The starting design was an antibody Fv directed at an MSCRAMM family protein from Bacilli. Its heavy chain (HC) and light chain (LC) are each numbered sequentially. All structures and binding effects described here were predicted, not measured.

Target sequence: MVELTKENRLTPGGVVLTKIDDQSGEVLQGAVFELQDANGTVLQSGLTTGADGKLAIDGLAPGVYQLVETQAPTGYELDATPIEFEIERSQTAVVELTKENRLTPGGVVLTKIDDQSGEVLQGA

Starting design: VH: EVQLQQSGAELVRPGALVKLSCKASGFTLTSKAIHWVKQRPEQGLEWIGRIIPLIGKTIYDPKFQGKASITADTSSNTAYLQLSSLTSEDTAVYYCARLKGKLAEKKFDYWGQGTSVTVSS VL: DIQMTQSPASLSVSVGETVTITCRASENINNRLAWYQQKQGKSPQLLVYAASNLADGVPSRFSGSGSGTQYSLKINSLQSEDFGNYYCQHNYYNPPYTFGGGTKLEIK

Predicted structure:
């Protein structure tokens, strides 16, 4: 078996996004993202920040991508502004991104579902 | 133990520039935001601005735009406040403080000991 | 900017008395309100955060209350070590995170 030379292989790349509170700088679990290509085509969804506030993607071919927040951590405002980044052909380090979220002006928003009807219950 | 150790007192002339330091111990600077507060003699407290050291982003009270510059060096675990074009109005004690927490229960739980800046001719 | 109006500016009271200091915000700050004590020559020390949460190590004779635009700090059975300056501060949504003008608490 013959290994391919480096020139003949796509260089896999990685990205790590860290989600933080915009006032305290502390990490936030539970933010959900989509990975999209440069044209806005969804490549992966449901990418969620863990207890360390991070999500990671590896194995990306060289190219331009964007991360779009589809769900904010509980109690925070959603900011769906795309975060563009590039995986370079010669890349040797993980791309590191950080996204801030702001607490909602009115406080924590709780969503409760009525078991009987499946309706979303909203309240104080 | 969590501490914010600030640099020593400064006696400076009008028009000069001074850079104050705030060294964190007991926590990693990139895990929190660092805020700066001014207190003039016989006066109350004024919020200057803050930095999120992880990303280097700053926000300032408009009153301090052009006067204050907040930076951080994560390798030395130190935040800085630079004050330019000093006047007698800048004579004050300057504090750094960390903001801790998430959601609606955030708190300034640790403060530096303060750095006295005196601007005199 | 949200302005914080603190009253009274000073109080002269005796040990054992009960004191109430008030802080009014120029708009609703949704309980994002802190109280600090500052002794002469020292940095501010946190007493209360989120309007009513007592900070670690703070004696239970201190309490915070209020909502919306109106907030209070109460000190029951005042002790000699409680004399000094008191400040409120908001950390609501948009900076700057402004302070009240302060209350000087003096022994009578």
């Amino acid at each position: 078996m013959v290994e391919l030379t480096k020139e003949n292989r796509l260089t896999p790349g990685g990205v790590v996004l860290t989600k933080i509170d915009d006032q305290s700088g502390e990490v936030l679990q539970g933010a959900v993202f989509e990975l999209q290509d440069a044209n806005g085509t969804v490549l992966q969804s449901g990418l969620t920040t863990g207890a360390d506030g991070k999500l990671a993607i590896d194995g990306l071919a060289p190219g331009v991508y964007q991360l779009v927040e589809t769900q904010a951590p509980t109690g925070y405002e959603l900011d769906a502004t795309p975060i563009e980044f590039e995986i370079e052909r010669s890349q040797t380090a993980v791309v590191e991104l950080t996204k801030e979220n702001r607490l909602t002006p009115g406080g924590v928003v709780l969503t409760k579902i009525d078991d009987q009807s499946g309706e979303v219950l909203q309240g104080a | 133990e969590v501490q914010l150790q600030q640099s020593g007192a400064e006696l400076v002339r009008p028009g000069a520039l001074v850079k104050l330091s705030c060294k964190a111990s007991g926590f990693t600077l990139t895990s929190k935001a660092i805020h700066w507060v001014k207190q003039r003699p016989e006066q109350g407290l004024e919020w200057i601005g803050r930095i999120i050291p992880l990303i280097g982003k700053t926000i300032y009270d408009p009153k301090f735009q052009g006067k204050a510059s907040i930076t951080a060096d994560t390798s030395s675990n130190t935040a800085y406040l630079q004050l330019s074009s000093l006047t007698s109005e800048d004579t004050a004690v300057y504090y750094c403080a960390r903001l801790k927490g998430k959601l609606a229960e955030k708190k300034f739980d640790y403060w530096g000991q303060g750095t006295s800046v005196t601007v005199s001719s | 900017d949200i302005q914080m109006t603190q009253s009274p500016a000073s109080l002269s009271v005796s040990v054992g008395e009960t004191v109430t200091i008030t802080c009014r915000a120029s708009e609703n700050i949704n309980n994002r309100l802190a109280w600090y004590q500052q002794k002469q020559g020292k940095s501010p020390q946190l007493l209360v955060y989120a309007a009513s949460n007592l900070a670690d190590g703070v004696p239970s004779r201190f309490s915070g209350s209020g909502s919306g635009t109106q907030y209070s700090l109460k000190i029951n059975s005042l002790q000699s070590e409680d004399f000094g300056n008191y400040y409120c501060q908001h950390n609501y949504y948009n900076p700057p995170y402004t302070f009240g003008g302060g209350t000087k608490l003096e022994i009578k």

The Fv closed around the target loop from D22 to L28, with HC H35, L99 and K106 and LC N91 and Y97 surrounding target Q23. HC K32 and K106 formed salt bridges with target E26 and D21, respectively, and HC R50 and K57 with target E100. The LC loops also met the target around E77 and R102 to P105.

## Step 1: HC 52 and LC 92

Carrying I to Y at HC position 52 and Y to L at LC position 92, the binder was predicted to underperform the starting design by a wide margin. No reliable complex emerged. HC I52 had nestled among target I20, D22 and E100, while LC Y92 had hydrogen-bonded to the target P105 backbone. Crowding at the former site or loss of that bond could have been responsible.

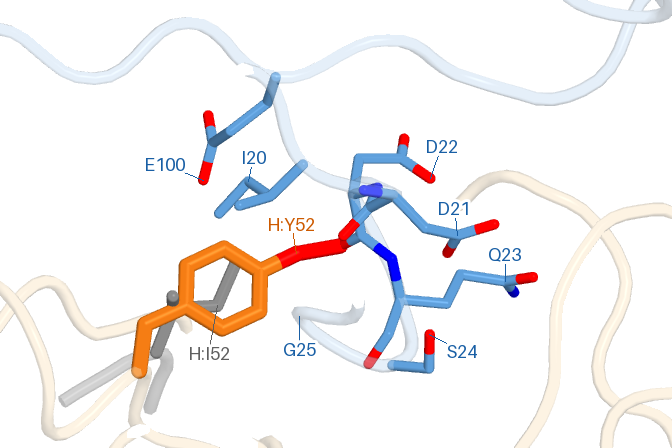
I to Y at HC position 52, with the old side chain gray, the new one orange, and target I20 to G25 and E100 blue. Dashes in these pictures mark polar contacts in a single prediction; the text counts only contacts that most of the models share.

## Step 2: LC 97

The predicted outcome of Y to F at LC position 97 was a less stable complex. The ring still lay against target Q23 but, lacking a hydroxyl, no longer hydrogen-bonded to it. Neighbouring LC contacts rearranged, apparently without compensating.

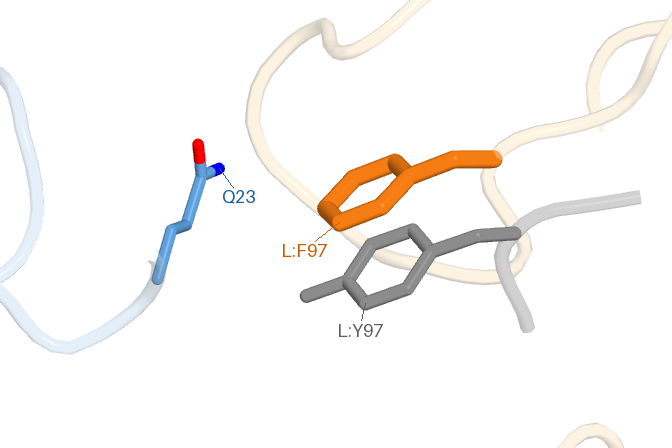
Y to F at LC position 97, with target Q23.

## Step 3: LC 92

Next to the incumbent, the variant with Y to F at LC position 92 was expected to bind about equally well. The ring stayed against target P105 while the bond to its backbone disappeared, as did the salt bridge from HC R50 to target E100. This hydroxyl seemed dispensable, and the starting design was retained.

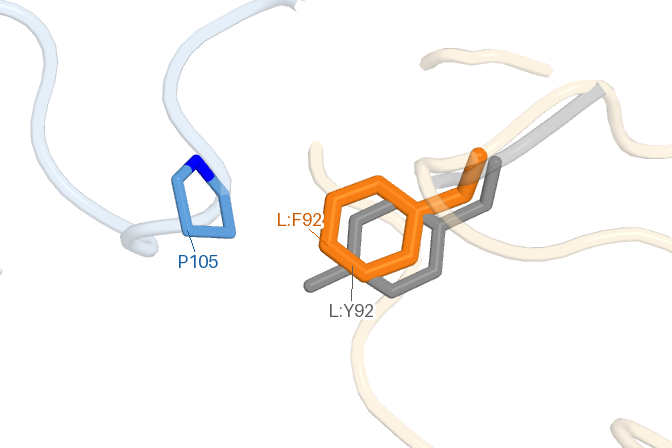
Y to F at LC position 92, with target P105.

## Step 4: HC 33 and HC 103

Taking on A to L at HC position 33 and L to W at HC position 103 brought a large predicted loss of binding. HC A33 had shared a backbone hydrogen bond with target S24, and HC L103 had touched target G75, Y76 and L103. The variant could not be placed with confidence, perhaps because one of the larger side chains did not fit.

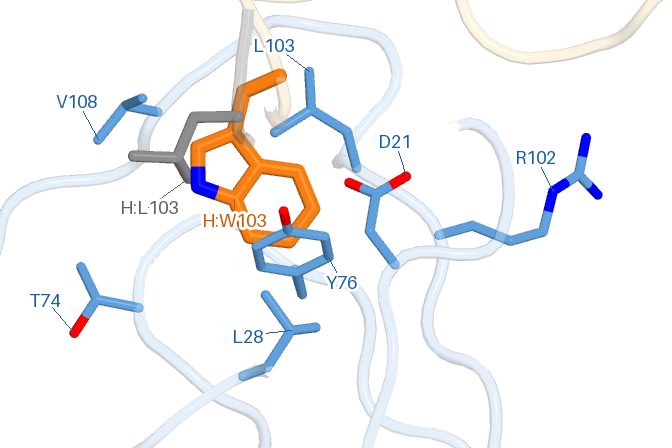
L to W at HC position 103, overlaid on the earlier pose, with target residues including L28, Y76, L103 and V108.

## Step 5: HC 33 and HC 103

With A to L at HC position 33 and L to F at HC position 103, the binder far outperformed the incumbent in predicted binding and replaced it. HC L33 kept the backbone bond to target S24 and extended its contact to Q23 and G25. HC F103 kept its backbone bond to target Y76 and reached V108 and the helical L110 and I113, a hydrophobic surface suited to a phenyl ring.

The gain could not be apportioned between the replacements. However, step 4 differed only in having W at HC position 103, suggesting that the indole had been too bulky.

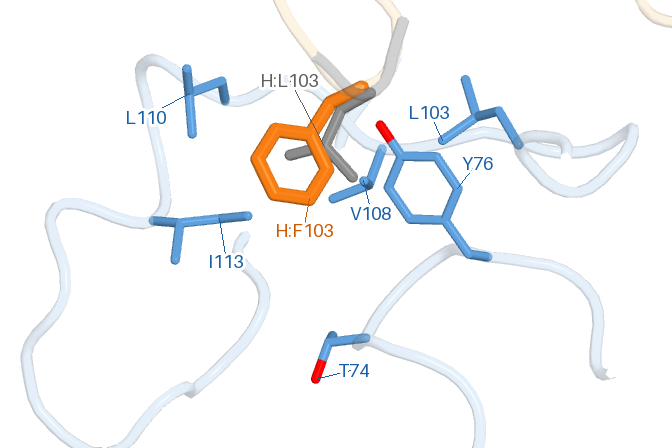
L to F at HC position 103, the old binder overlaid on the new pose, with target residues including Y76, V108, L110 and I113.

## Step 6: LC 97

The computed outcome of Y to I at LC position 97 was a greatly destabilized complex. Isoleucine only grazed target Q23, the binder moved, and the backbone bonds from HC L33 to target S24 and HC F103 to target Y76 were lost. Together with step 2, this suggested that both the ring's reach and its hydroxyl mattered.

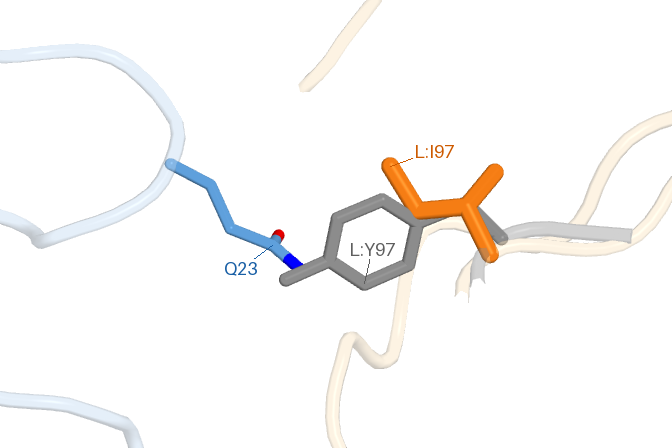
Y to I at LC position 97, the old binder overlaid on the new pose, with target Q23.

## Step 7: HC 33 and LC 31

Relative to the incumbent, the variant with L to H at HC position 33 and N to A at LC position 31 was predicted to bind far worse. Histidine added hydrogen bonds to the target D22 and Q23 backbone, but HC I52, I55 and K106 lost close contact with target I20, T98 and D21, respectively. LC N31 had merely brushed target A124, and alanine made no lasting contact. Burying a polar ring may have cost more than its bonds returned, although neither replacement was isolated.

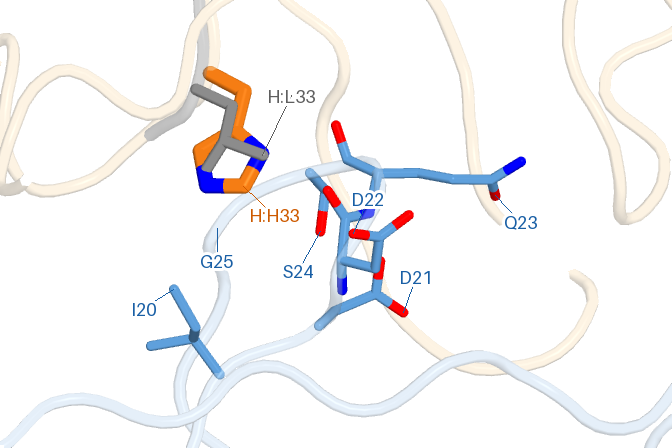
L to H at HC position 33, with target I20 to G25.

## Step 8: HC 31 and HC 33

Adopting S to A at HC position 31 and L to P at HC position 33 led to a severe computed loss of binding. No dependable arrangement was found. HC S31 had only skimmed target S24 to E26. Proline was the likelier cause, since it lacks the amide hydrogen that could sustain the backbone bond to target S24.

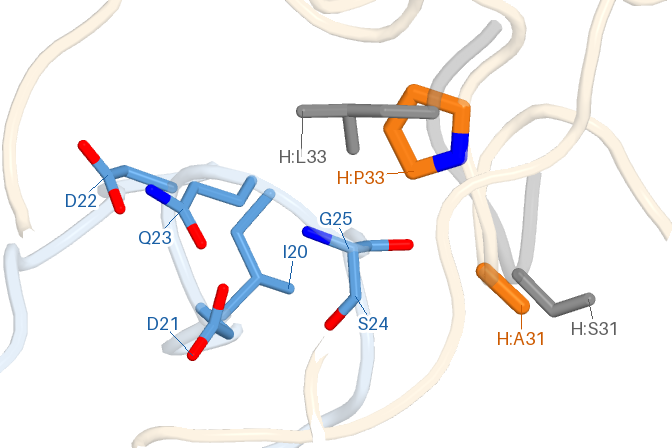
L to P at HC position 33 and S to A at HC position 31, overlaid on the earlier pose, with target I20 to G25.

## Step 9: HC 33 and HC 55

Bearing L to A at HC position 33 and I to L at HC position 55, the binder was modelled to fall far short of the incumbent. Alanine kept its contact with target S24 but gave up Q23 and G25. HC L55 added target I20 to its contact with T98, while HC I52 lost target E100. Thinner coverage of the loop probably contributed, but the effects were not separable.

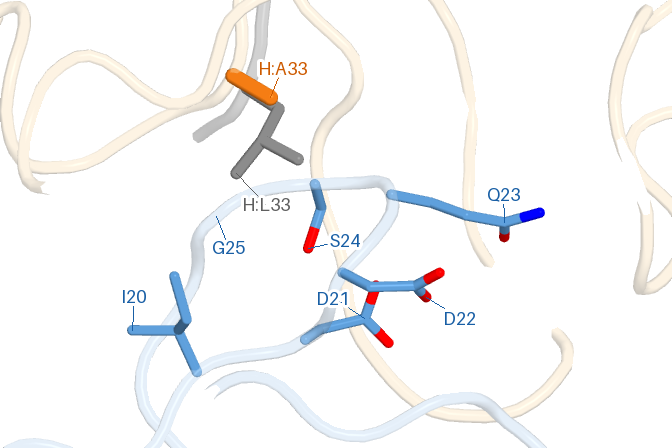
L to A at HC position 33, with target I20 to G25.

## Step 10: HC 103

The predicted outcome of F to Y at HC position 103 was a more stable complex, and this variant became the incumbent. Tyrosine preserved the backbone bond to target Y76 and the contacts with Y76, V108, L110 and I113. Elsewhere, LC Y93 gained a hydrogen bond to target R102 and HC K102 lost contact with target E26. The new hydroxyl had no evident partner, so the contacts did not clearly explain the gain.

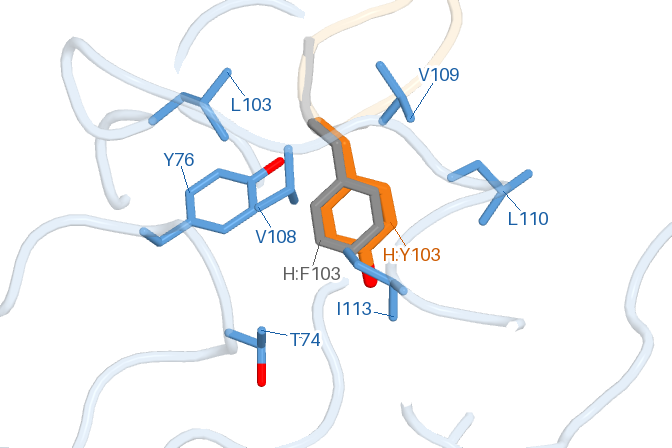
F to Y at HC position 103, with target residues including Y76, V108, L110 and I113.

## Step 11: HC 33

Beside the new incumbent, the variant with L to A at HC position 33 was expected to bind worse. Leucine had spanned target D22 to G25, whereas alanine held only S24, and the LC N91 side chain lost its bond to target Q23. This lone replacement showed that leucine contributed in its own right, presumably by filling space against the loop.

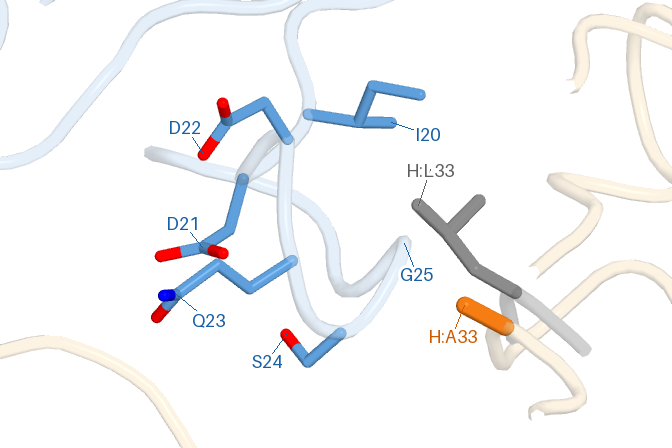
L to A at HC position 33, with target I20 to G25.

## Step 12: HC 33

Introducing L to Y at HC position 33 caused a large predicted drop in binding. Tyrosine retained target S24 and G25 but traded D22 and Q23 for I20, which HC I52 ceased to touch. HC K57 also lost close contact with target E100. The ring appeared too large to sit without disturbing its neighbours.

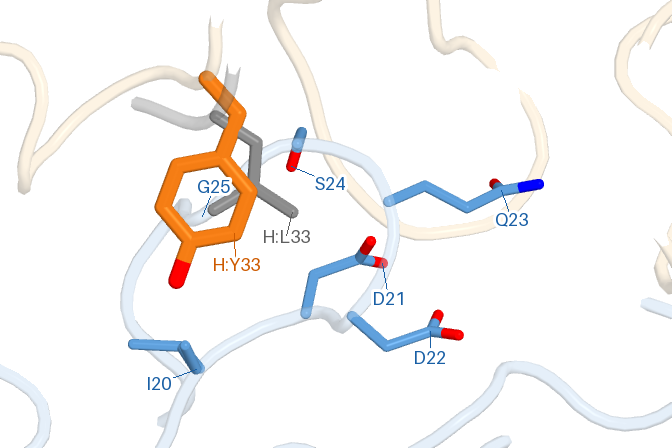
L to Y at HC position 33, with target I20 to G25.

## Step 13: HC 99 and LC 92

Carrying L to N at HC position 99 and Y to F at LC position 92, the binder was predicted to trail the incumbent badly. No trustworthy pose resulted. HC L99 had rested against target Q23 and S24, and LC Y92 against target P105. Because the LC replacement had been neutral in step 3, albeit in an earlier design, suspicion fell on the loss of leucine's nonpolar surface.

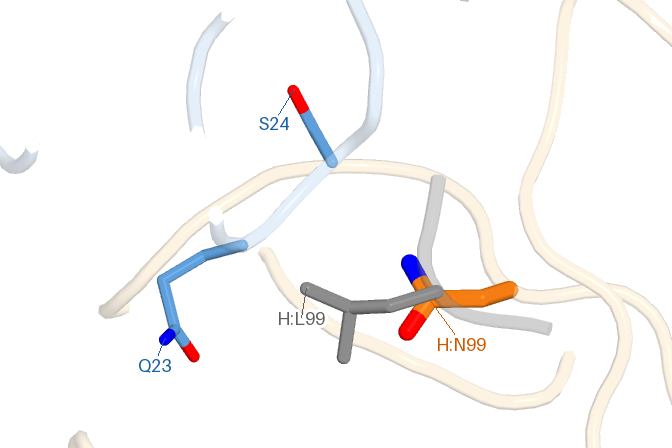
L to N at HC position 99, with target Q23 and S24.

## Step 14: HC 106

The modelled outcome of K to M at HC position 106 was strong destabilization. The complex could not be reliably resolved. Lysine had formed a salt bridge with target D21 and a hydrogen bond to Q23. Methionine has similar reach but no charge or donor group, which pointed to the amine as the important feature.

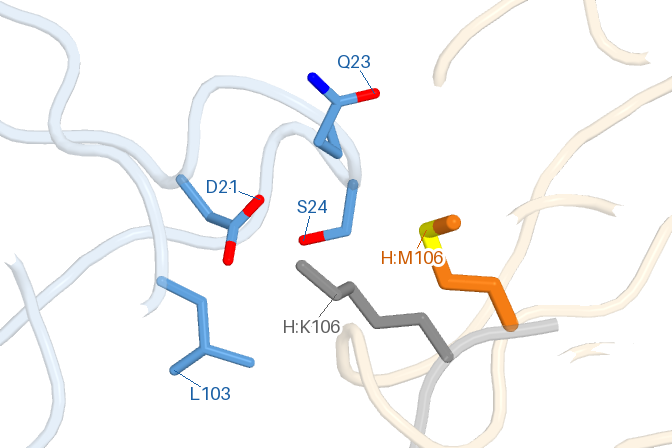
K to M at HC position 106, with target D21, Q23, S24 and L103.

## Step 15: HC 99 and LC 91

Compared with the incumbent, the variant with L to S at HC position 99 and N to H at LC position 91 was computed to bind far worse. Its placement was uncertain. HC L99 had flanked target Q23 and S24, and LC N91 had hydrogen-bonded to Q23 through backbone and side chain. Either a gap left by serine or crowding by histidine could have disrupted this site.

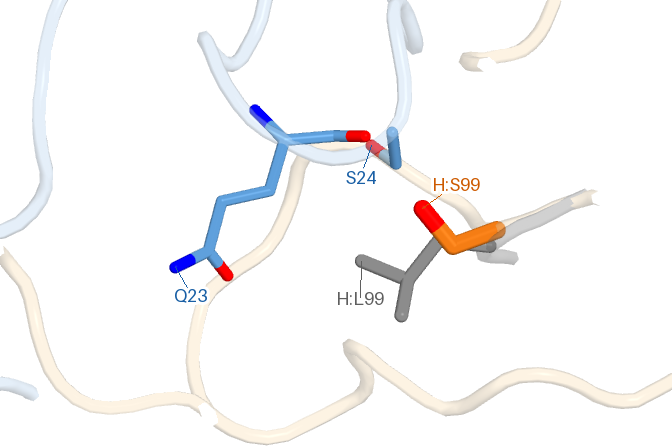
L to S at HC position 99, overlaid on the earlier pose, with target Q23 and S24.

## Step 16: HC 105

Taking on E to I at HC position 105 produced essentially no change in predicted binding, and the incumbent stood. Glutamate had touched target V109, whereas isoleucine found no steady partner. The backbone bond from HC A104 to target V108 and the contact of HC Y103 with target L110 also lapsed, suggesting that this edge of the interface was forgiving.

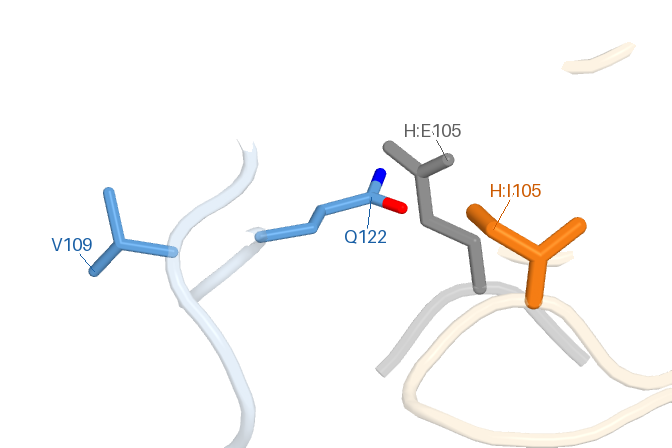
E to I at HC position 105, with target V109 and Q122.

## The resulting design

The best design came from step 10 and differed from the start by A to L at HC position 33 and L to Y at HC position 103. It had a confidently modelled interface and was predicted to bind far better than the start.

Final design: VH: EVQLQQSGAELVRPGALVKLSCKASGFTLTSKLIHWVKQRPEQGLEWIGRIIPLIGKTIYDPKFQGKASITADTSSNTAYLQLSSLTSEDTAVYYCARLKGKYAEKKFDYWGQGTSVTVSS VL: DIQMTQSPASLSVSVGETVTITCRASENINNRLAWYQQKQGKSPQLLVYAASNLADGVPSRFSGSGSGTQYSLKINSLQSEDFGNYYCQHNYYNPPYTFGGGTKLEIK

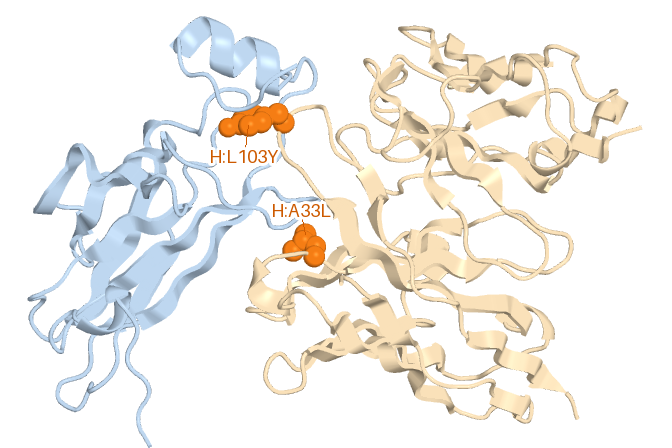
The whole final complex, with the target pale blue, the binder pale orange and the side chains that differ from the start as orange spheres.

The predictions favored a close fit around the target loop containing Q23 and S24. At HC position 33 they preferred leucine with its backbone bond intact: alanine covered too little, tyrosine seemed too large, and variants containing histidine or proline fared poorly. Target Q23 was best served by tyrosine at LC position 97 and by lysine at HC position 106, which also paired with target D21. Paired replacements gave weaker support for keeping HC L99, HC I52 and LC N91.

Against target Y76, V108, L110 and I113, the predictions favored a single aromatic ring at HC position 103, with tyrosine ahead of phenylalanine and tryptophan to be avoided. LC position 92 tolerated phenylalanine and HC position 105 tolerated isoleucine, without gain. The clearest predicted liabilities were oversized rings at HC positions 33 and 103 and removal of the polar groups that held target D21 and Q23.